# Designing an antibody against a DUF6673 family protein

The target is a DUF6673 family protein from Anaerotignum, possibly a single domain of it: MAGIKINTGVIRLEVDCDGVKDEISFNPNDVIFMENIYRLMSELEKKKKAYEETEQKLNANTGIDENGIPVNMKERLSLISDICFYIKGQIDEVFGVGTSKKLFGNANTLEMFEQFFDGITPYIQSARESKLSQYKNSASRNVML

The starting binder is an antibody Fv: VH: QVQLQESGPGLVAPSQSLSITCTVSGFDLFFYGVNWVRQPPGKGLEWLGMISLVILTSYNSALKSRLSISKDNSKSQVFLKMNSLHTDDTARYYCARSQRTAAAYWGQGTTVTVSS VL: DIVLTQSPASLSASVGETVTITCRASGNVNNLLAWYQQKQGKSPQLLVYYASNLADGVPSRFSGSGSGTQYSLKINSLQPDDFGSYYCQHSLSGRTFGGGTKLEIK

Folding the sequences together gives this model.
Amino acid sequence: MAGIKINTGVIRLEVDCDGVKDEISFNPNDVIFMENIYRLMSELEKKKKAYEETEQKLNANTGIDENGIPVNMKERLSLISDICFYIKGQIDEVFGVGTSKKLFGNANTLEMFEQFFDGITPYIQSARESKLSQYKNSASRNVML
Amino acid sequence: QVQLQESGPGLVAPSQSLSITCTVSGFDLFFYGVNWVRQPPGKGLEWLGMISLVILTSYNSALKSRLSISKDNSKSQVFLKMNSLHTDDTARYYCARSQRTAAAYWGQGTTVTVSS
Amino acid sequence: DIVLTQSPASLSASVGETVTITCRASGNVNNLLAWYQQKQGKSPQLLVYYASNLADGVPSRFSGSGSGTQYSLKINSLQPDDFGSYYCQHSLSGRTFGGGTKLEIK
């Protein structure tokens, strides 16, 4: 029986979290996925500003206890935990439920998110550059026509 | 074509503040972190800090009290501010785009001299 | 904070020789380590990322290796254009550089 092949542009990437290997997939050629990515980045930037304001308030309180530990240490750790929870939720919304577990396991560090986004953005940017190049070439020909 | 260009004051007096602007093109600041790095004359590279997409802006712990990094995505600009300048802050200042956690693309740098 | 110690601080070699520069970290950086080349008067250029991956356009005579706390950059068959300074940088926590290695002809 004859069949039809369709390639939508899904990318599959291996992820290695502390020696544990898994795979994620996404499609940067998918308009809805890219819309979700831009919305995610806008929401993260907005939320980052709020978190930076909280950090500034905590840093203004320089009190330490008799052991040299900041008196607001619990609040500082809670800020990091809140950031981690928020970003994991955003990743799962865009990439699918369970993605942040594959990427990070049970870890809660700020640097792991930087590692993820630095690793994935070339694939997203490469697809965007390809579309922009196609548009520029088409616009030039349309102008000539 | 990815490009970064630093623009700074050249000469600044001690105890004053330094402001440097990194203007970027060929990529979207939403997707990439930008590092600030300096190099005193005849010396090595010193990382100052990084502004990124998703985490709090980070700084070299030895300089953190004097540094502020910010950006304006709509202008494609990243800003470095350093307070309480000392002659030891004389250096070439670079901005560099992060990719796969490394600084993959660098500006030409701008020289700042701190002298009375 | 993780401190990177590069050795040697300076190195003299002839064209055609093979050299190795080392970078020792004060703690495990889990292969989040990069190597850069800087020629006099120029901006640094990325050579290696993730400890062993060559950046685009870097000749195959460069190679990075290592794991944990010990990393190396190897340059086979030195060319005249290879003389300059080399830096390692980790990206585990912060983005600090090693102290550099100056590679000179002869």

The site is largely helical. VH CDR-H1 and CDR-H2 lie against nonpolar target residues such as I37, M41, L44, F113 and F117, while CDR-H3 and VL meet the target's polar E114, Q115 and D118. Binder residues are marked VH or VL, unmarked residues belong to the target, and numbering is sequential along each chain.

All structures and binding effects here are computed predictions, not laboratory measurements. Each trial is compared with the baseline, the best design up to that point.

## CDR-H3 and the surrounding loops

Q: What does VH I55V+T101I do?

A: The pair is predicted to impair binding. In the baseline, VH I55 rests against L110 and hydrogen-bonds to K48 through its backbone, while VH T101 meets Q115. Valine shortens one side chain and isoleucine removes the other's hydroxyl, but the variant cannot be placed reliably, so the cause is unclear.

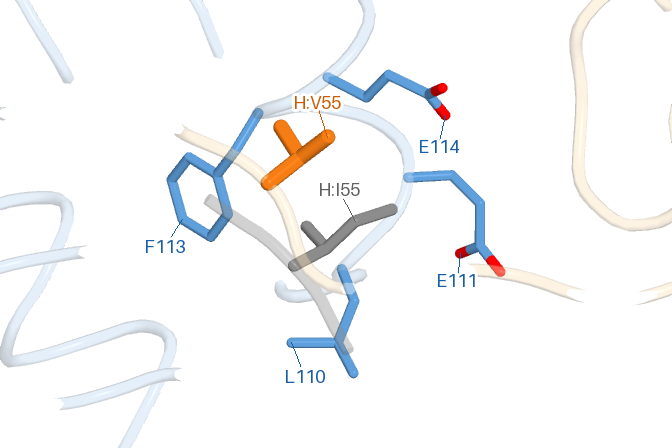
VH I55V is shown near L110, E111, F113 and E114, with the old side chain gray, the new one orange and target residues blue. Dashes in these pictures mark polar contacts in a single prediction; some don't hold up in repeat predictions, and the text doesn't count them.

Q: How does VH R100H+T101I fare?

A: It is predicted to improve binding and becomes the baseline. VH H100 retains a backbone hydrogen bond to D118. VH I101 reaches beyond Q115 to E114 and D118, adding its own backbone bond to D118. This broader fit may outweigh the lost VL R95 salt bridge to D118 and VH Q99 contact with P122, though neither substitution is tested alone.

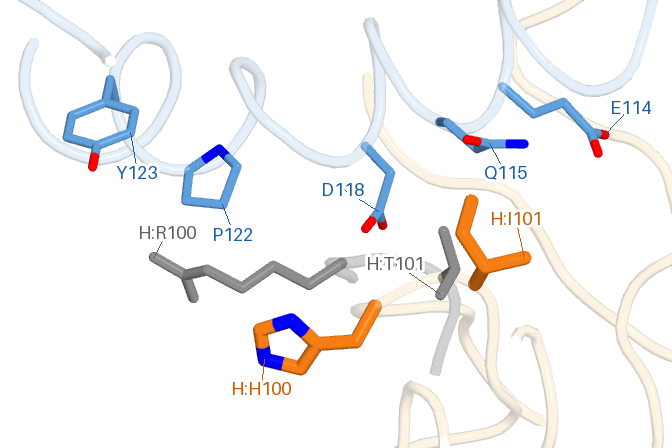
VH R100H+T101I is shown with E114, Q115, D118 and P122.

Q: What follows from VH F30Y+V54H plus VL R95L?

A: Predicted binding is greatly impaired, and no dependable pose emerges. In the baseline, VH F30 lies against Y38, M41 and E45, VH V54 meets F113 and E114, and VL R95 forms a salt bridge with E114. Adding polarity to hydrophobic contacts and removing that positive charge could each be costly.

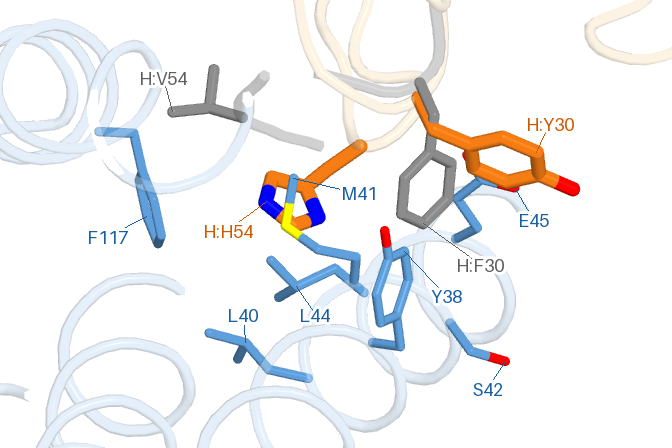
VH F30Y+V54H, overlaid on the earlier pose, is shown with Y38, M41, L44, E45 and F117.

## CDR-H2, CDR-H1 and the nonpolar surface

Q: What happens with VH S52L?

A: This substitution is predicted to improve binding greatly and is carried forward. Serine only grazes E114, whereas leucine settles against both F113 and E114. The pose shifts: VH F30 and VH F31 leave Y38, the former gaining L44 and the latter L40 and F117. The benefit probably combines the larger nonpolar side chain with this reseating of CDR-H1.

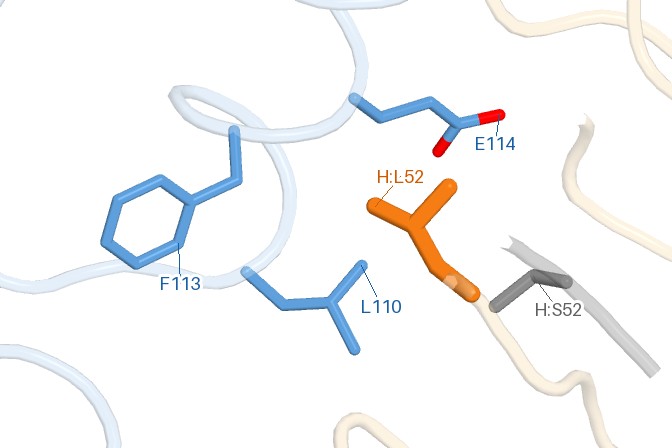
VH S52L is shown beside L110, F113 and E114.

Q: What about VH I55V plus VL S91G?

A: A large impairment of binding is predicted. In the shifted pose, VH I55 nestles among L44, K47, Y51, Y86 and I87, but valine keeps only Y51. VL position 91 has no consistent target contact with either residue. The shorter VH side chain is therefore the likelier cause, as it appears unable to fill this recess.

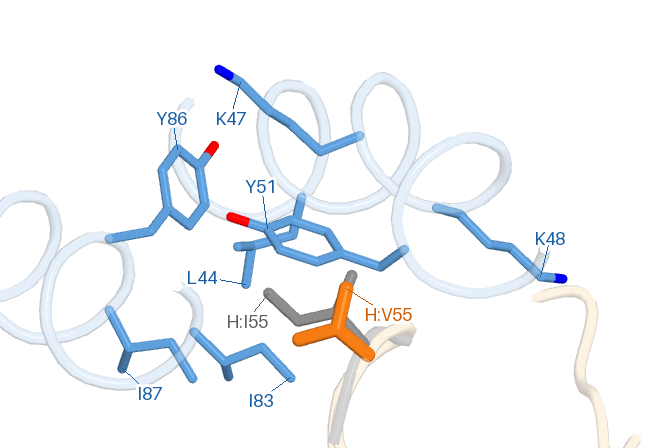
VH I55V is shown among L44, K47, Y51, Y86 and I87.

Q: What is the effect of VH L53I?

A: It is predicted to impair binding severely. Leucine contacts L44, I87 and F117, while isoleucine misses I87. Despite some new contacts elsewhere, VH F30 also loses L44, and VH F31 loses L40 and F117. The two side chains are isomers, so shape seems decisive: branching nearer the backbone may unsettle the whole hydrophobic cluster.

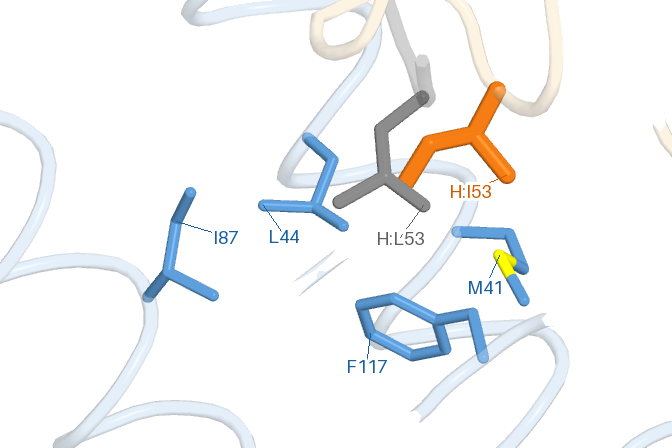
VH L53I is shown with M41, L44, I87 and F117.

Q: How does VH F31I+Y32N+L56A compare?

A: Binding is predicted to be heavily impaired, with no trustworthy pose. VH F31 had covered I37, L40, M41, F117 and T121. VH Y32 had met T121 and hydrogen-bonded to Q125, and VH L56 had sat among I83, I87, L110 and F113. Every replacement is smaller, suggesting lost buried surface, but their shares cannot be separated.

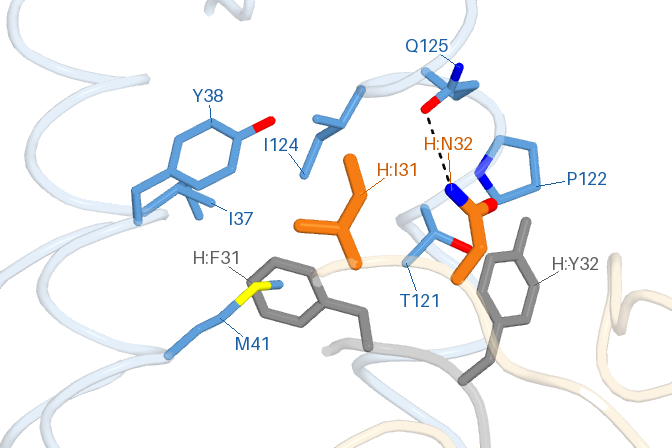
VH F31I+Y32N is shown near I37, M41, T121 and Q125.

Q: What comes of VH T57H?

A: Predicted binding is essentially unchanged, so the baseline stays. Histidine preserves threonine's hydrogen bond to E55 and also leans on E52 and E55, while VH I55 gains K48. Either polar side chain seems adequate beside these glutamates.

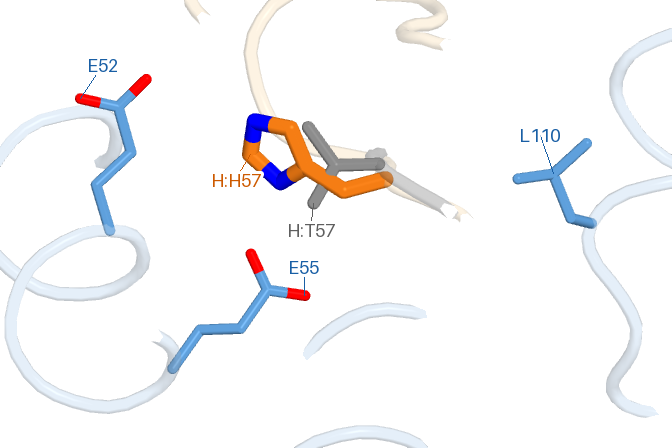
VH T57H is shown with E52, E55 and L110.

Q: And VH L56Y?

A: On its own, it is predicted to impair binding sharply. Leucine occupies the hydrophobic pocket of I83, I87, L110 and F113, and with tyrosine the complex cannot be modelled reliably. A rigid ring tipped with a hydroxyl is plausibly too large or too polar for that space.

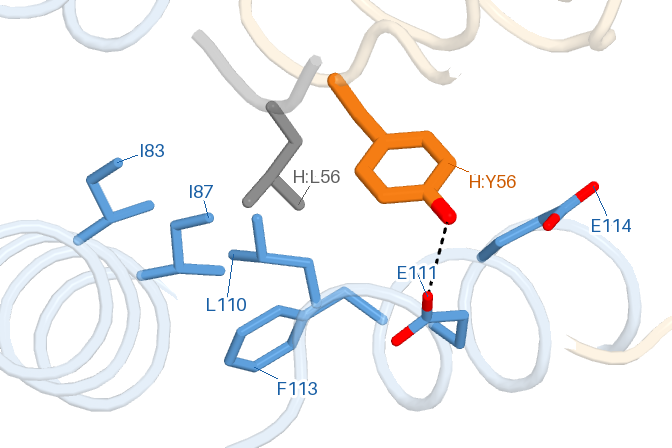
VH L56Y is shown near I83, I87, L110 and F113.

Q: Where does VH F31A+L52F lead?

A: The pair is predicted to impair binding greatly and yields no reliable pose. Alanine removes the VH F31 ring that spans the surface from I37 to F117 and T121, while phenylalanine adds bulk where VH L52 meets F113 and E114. Losing the broad aromatic contact is a plausible cause, though this trial cannot establish it.

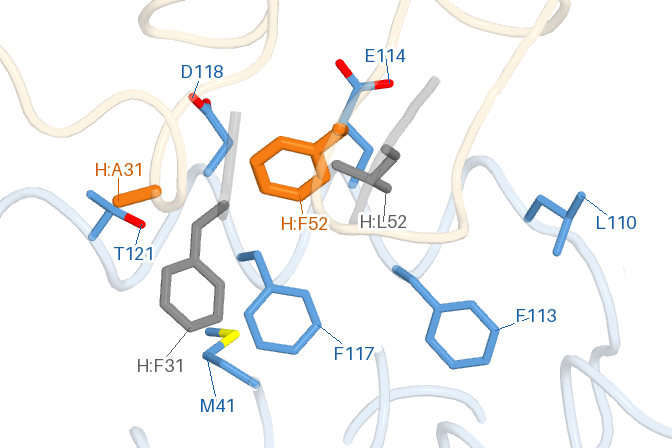
VH F31A+L52F is shown with M41, F113, E114, F117 and T121.

## The acidic patch and neighbouring contacts

Q: What does VH L53R+S98T+H100Y change?

A: Predicted binding is strongly impaired. VH R53 abandons leucine's partners L44, I87 and F117 for M41 and a salt bridge with E45. VH T98 loses serine's hydrogen bond to E114, while VH Y100 keeps the backbone bond to D118. The pose shifts, returning CDR-H1 to Y38. The new salt bridge apparently cannot repay the lost contacts.

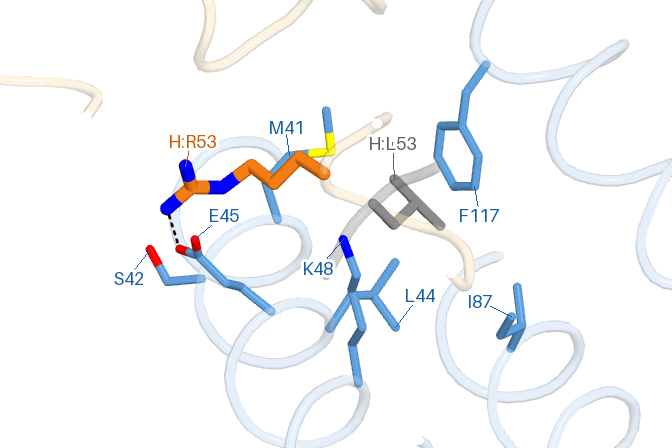
VH L53R is shown with M41, L44, E45, I87 and F117.

Q: How does VH G33A+Q99R plus VL S91G turn out?

A: The combination is predicted to improve binding and is adopted as the baseline. VH Q99 only brushed D118, whereas arginine forms a salt bridge with it and hydrogen-bonds to its backbone. VH A33 and VL G91 come lightly into contact with E114 and E111, respectively, and a hydrogen bond to Q125 passes from VH Y32 to the VH D28 backbone. Charge pairing is an appealing explanation, but the arginine is not tested separately.

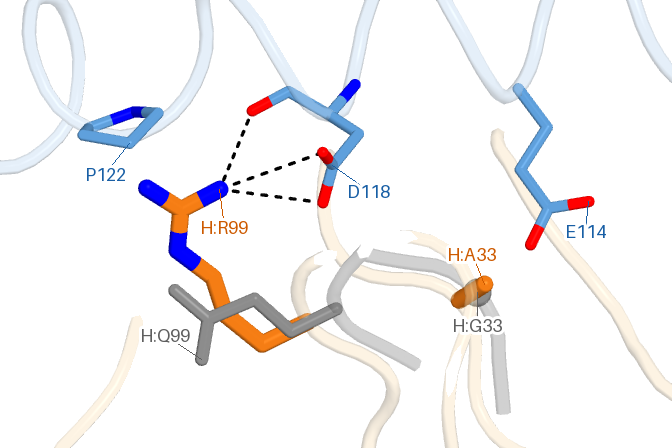
VH G33A+Q99R is shown beside E114, D118 and P122.

Q: What does VL L32Q do?

A: Little difference in binding is predicted, and the substitution is not kept. Both side chains merely skim Q115, so this position seems peripheral. The VH D28 backbone bond to Q125 disappears without evident cost.

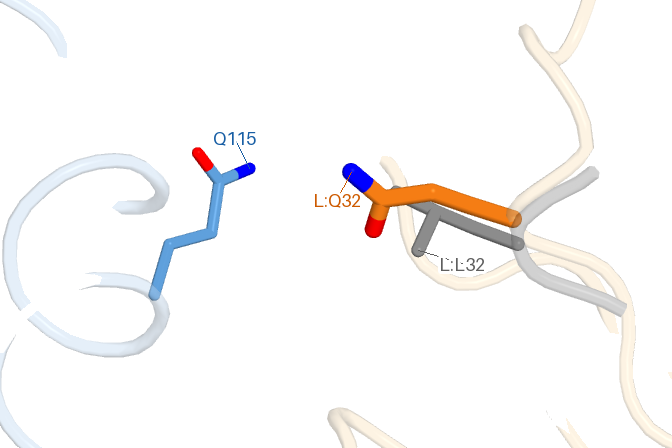
VL L32Q is shown next to Q115.

Q: What results from VH L52N plus VL R95S?

A: A major impairment of binding is predicted, with the pose left unresolved. Both original residues engage E114, VH L52 through close contact and VL R95 through a salt bridge. The replacements give up nonpolar surface and positive charge together, and either loss could matter.

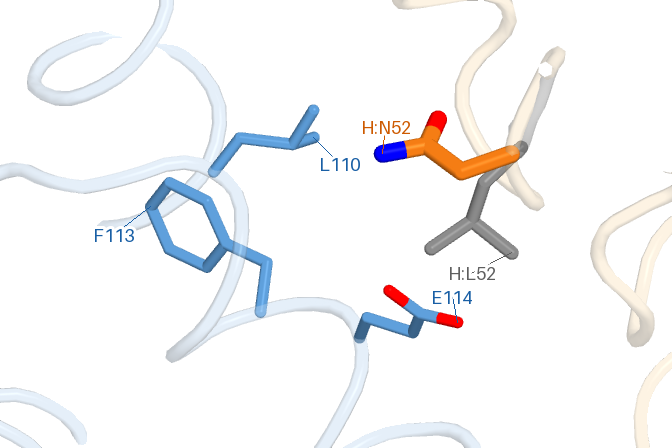
VH L52N, overlaid on the earlier pose, is shown with L110, F113 and E114.

## CDR-H2 and the nearby loops

Q: How does VH V54Y plus VL S93Y perform?

A: It is predicted to impair binding. VH V54 touches L44 and E45, whereas tyrosine trades L44 for K48. VL Y93 turns a faint contact with E111 into a backbone hydrogen bond, but VH F31 loses L40 and M41. The loosened hydrophobic contacts may outweigh the gains.

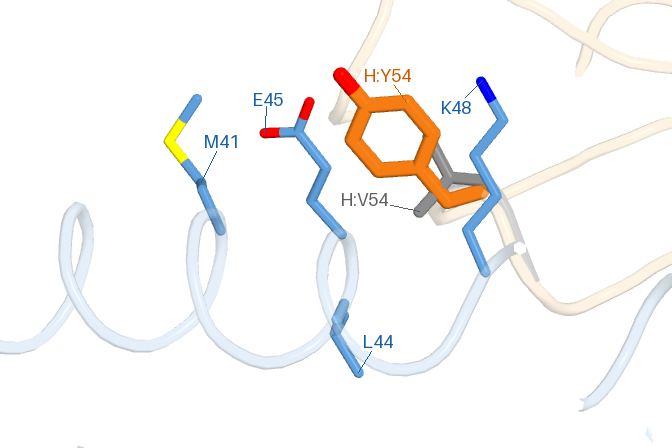
VH V54Y is shown with M41, L44, E45 and K48.

Q: What happens with VH L52F alone?

A: Predicted binding holds about level, and leucine stays. In this baseline leucine contacts E114, and phenylalanine adds F113 and F117, while L40 passes from VH F31 to VH F30. Either large nonpolar residue seems to suit the position. That points to VH F31A as the likelier problem in the earlier pairing, although the baseline has since changed.

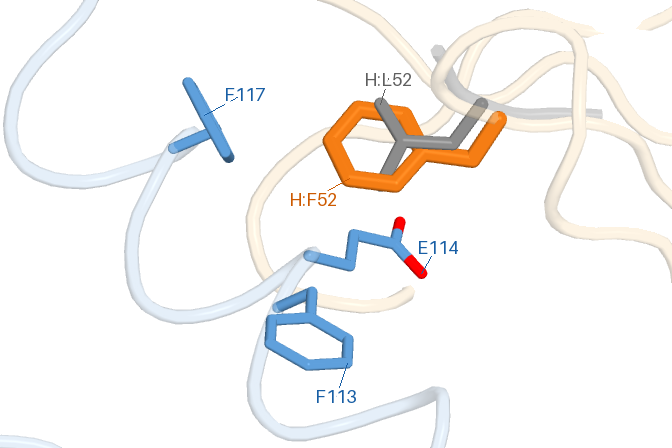
VH L52F is shown against F113, E114 and F117.

Q: What is the outcome of VH F27M+L53Q+L56M?

A: These substitutions are predicted to impair binding drastically, leaving no credible pose. VH F27 scarcely reaches Q125, but VH L53 lies against L44 and F117, and VH L56 against I87, L110 and F113. Polar glutamine and flexible methionine may fit those hydrophobic spaces poorly, though no single cause is isolated.

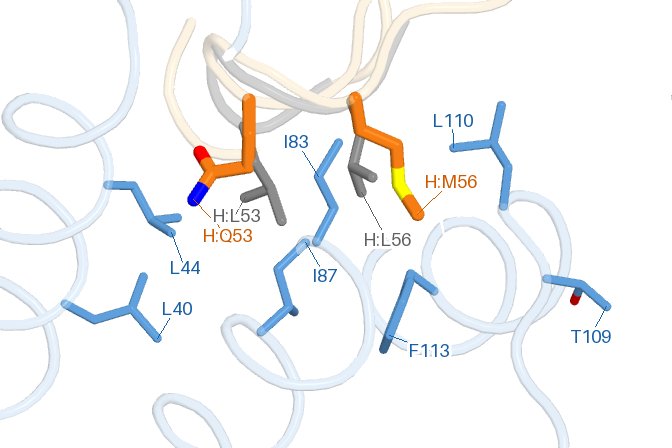
VH L53Q+L56M, overlaid on the earlier pose, is shown with L44, I87, L110 and F113.

## The whole interface

The best design carries VH G33A+S52L+Q99R+R100H+T101I plus VL S91G. It is predicted to bind far better than the start, with a confidently modelled interface.

Its sequence is: VH: QVQLQESGPGLVAPSQSLSITCTVSGFDLFFYAVNWVRQPPGKGLEWLGMILLVILTSYNSALKSRLSISKDNSKSQVFLKMNSLHTDDTARYYCARSRHIAAAYWGQGTTVTVSS VL: DIVLTQSPASLSASVGETVTITCRASGNVNNLLAWYQQKQGKSPQLLVYYASNLADGVPSRFSGSGSGTQYSLKINSLQPDDFGSYYCQHGLSGRTFGGGTKLEIK

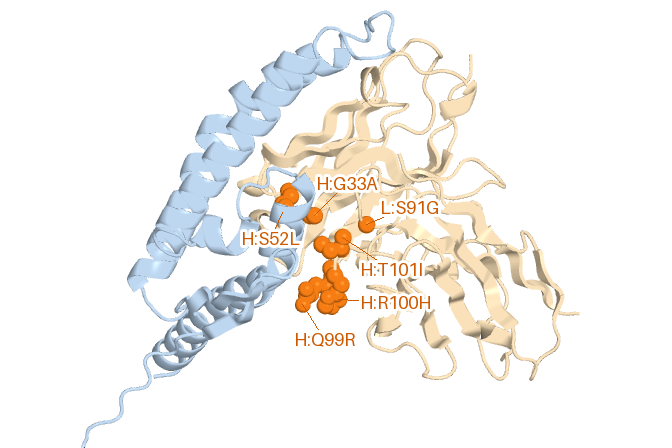
The final complex has the target in pale blue and the binder in pale orange, with side chains that differ from the start as orange spheres.

The predictions favor a closely fitted hydrophobic core. VH position 52 suits leucine or phenylalanine beside F113 and E114. VH L53 and VH L56 fit the surface formed by L44, I87, L110, F113 and F117, with VH I55 reaching Y51 and I87. Evidence from combined substitutions also supports keeping aromatic VH F30 and VH F31 over M41 and its neighbours, and a compact VH V54 against L44.

At the acidic edge, the favored arrangement pairs VH R99 with D118 and VL R95 with E114, alongside VH H100 and VH I101, though none is tested in isolation. VH position 57 accepts threonine or histidine as a partner for E55, and VL position 32 accepts leucine or glutamine.

The clearest things to avoid are isoleucine at VH position 53 and tyrosine at VH position 56. Variants that shrink VH F31 or VH I55, put polar residues into the core, or remove VL R95 are also disfavored in the predictions, although each carries other substitutions.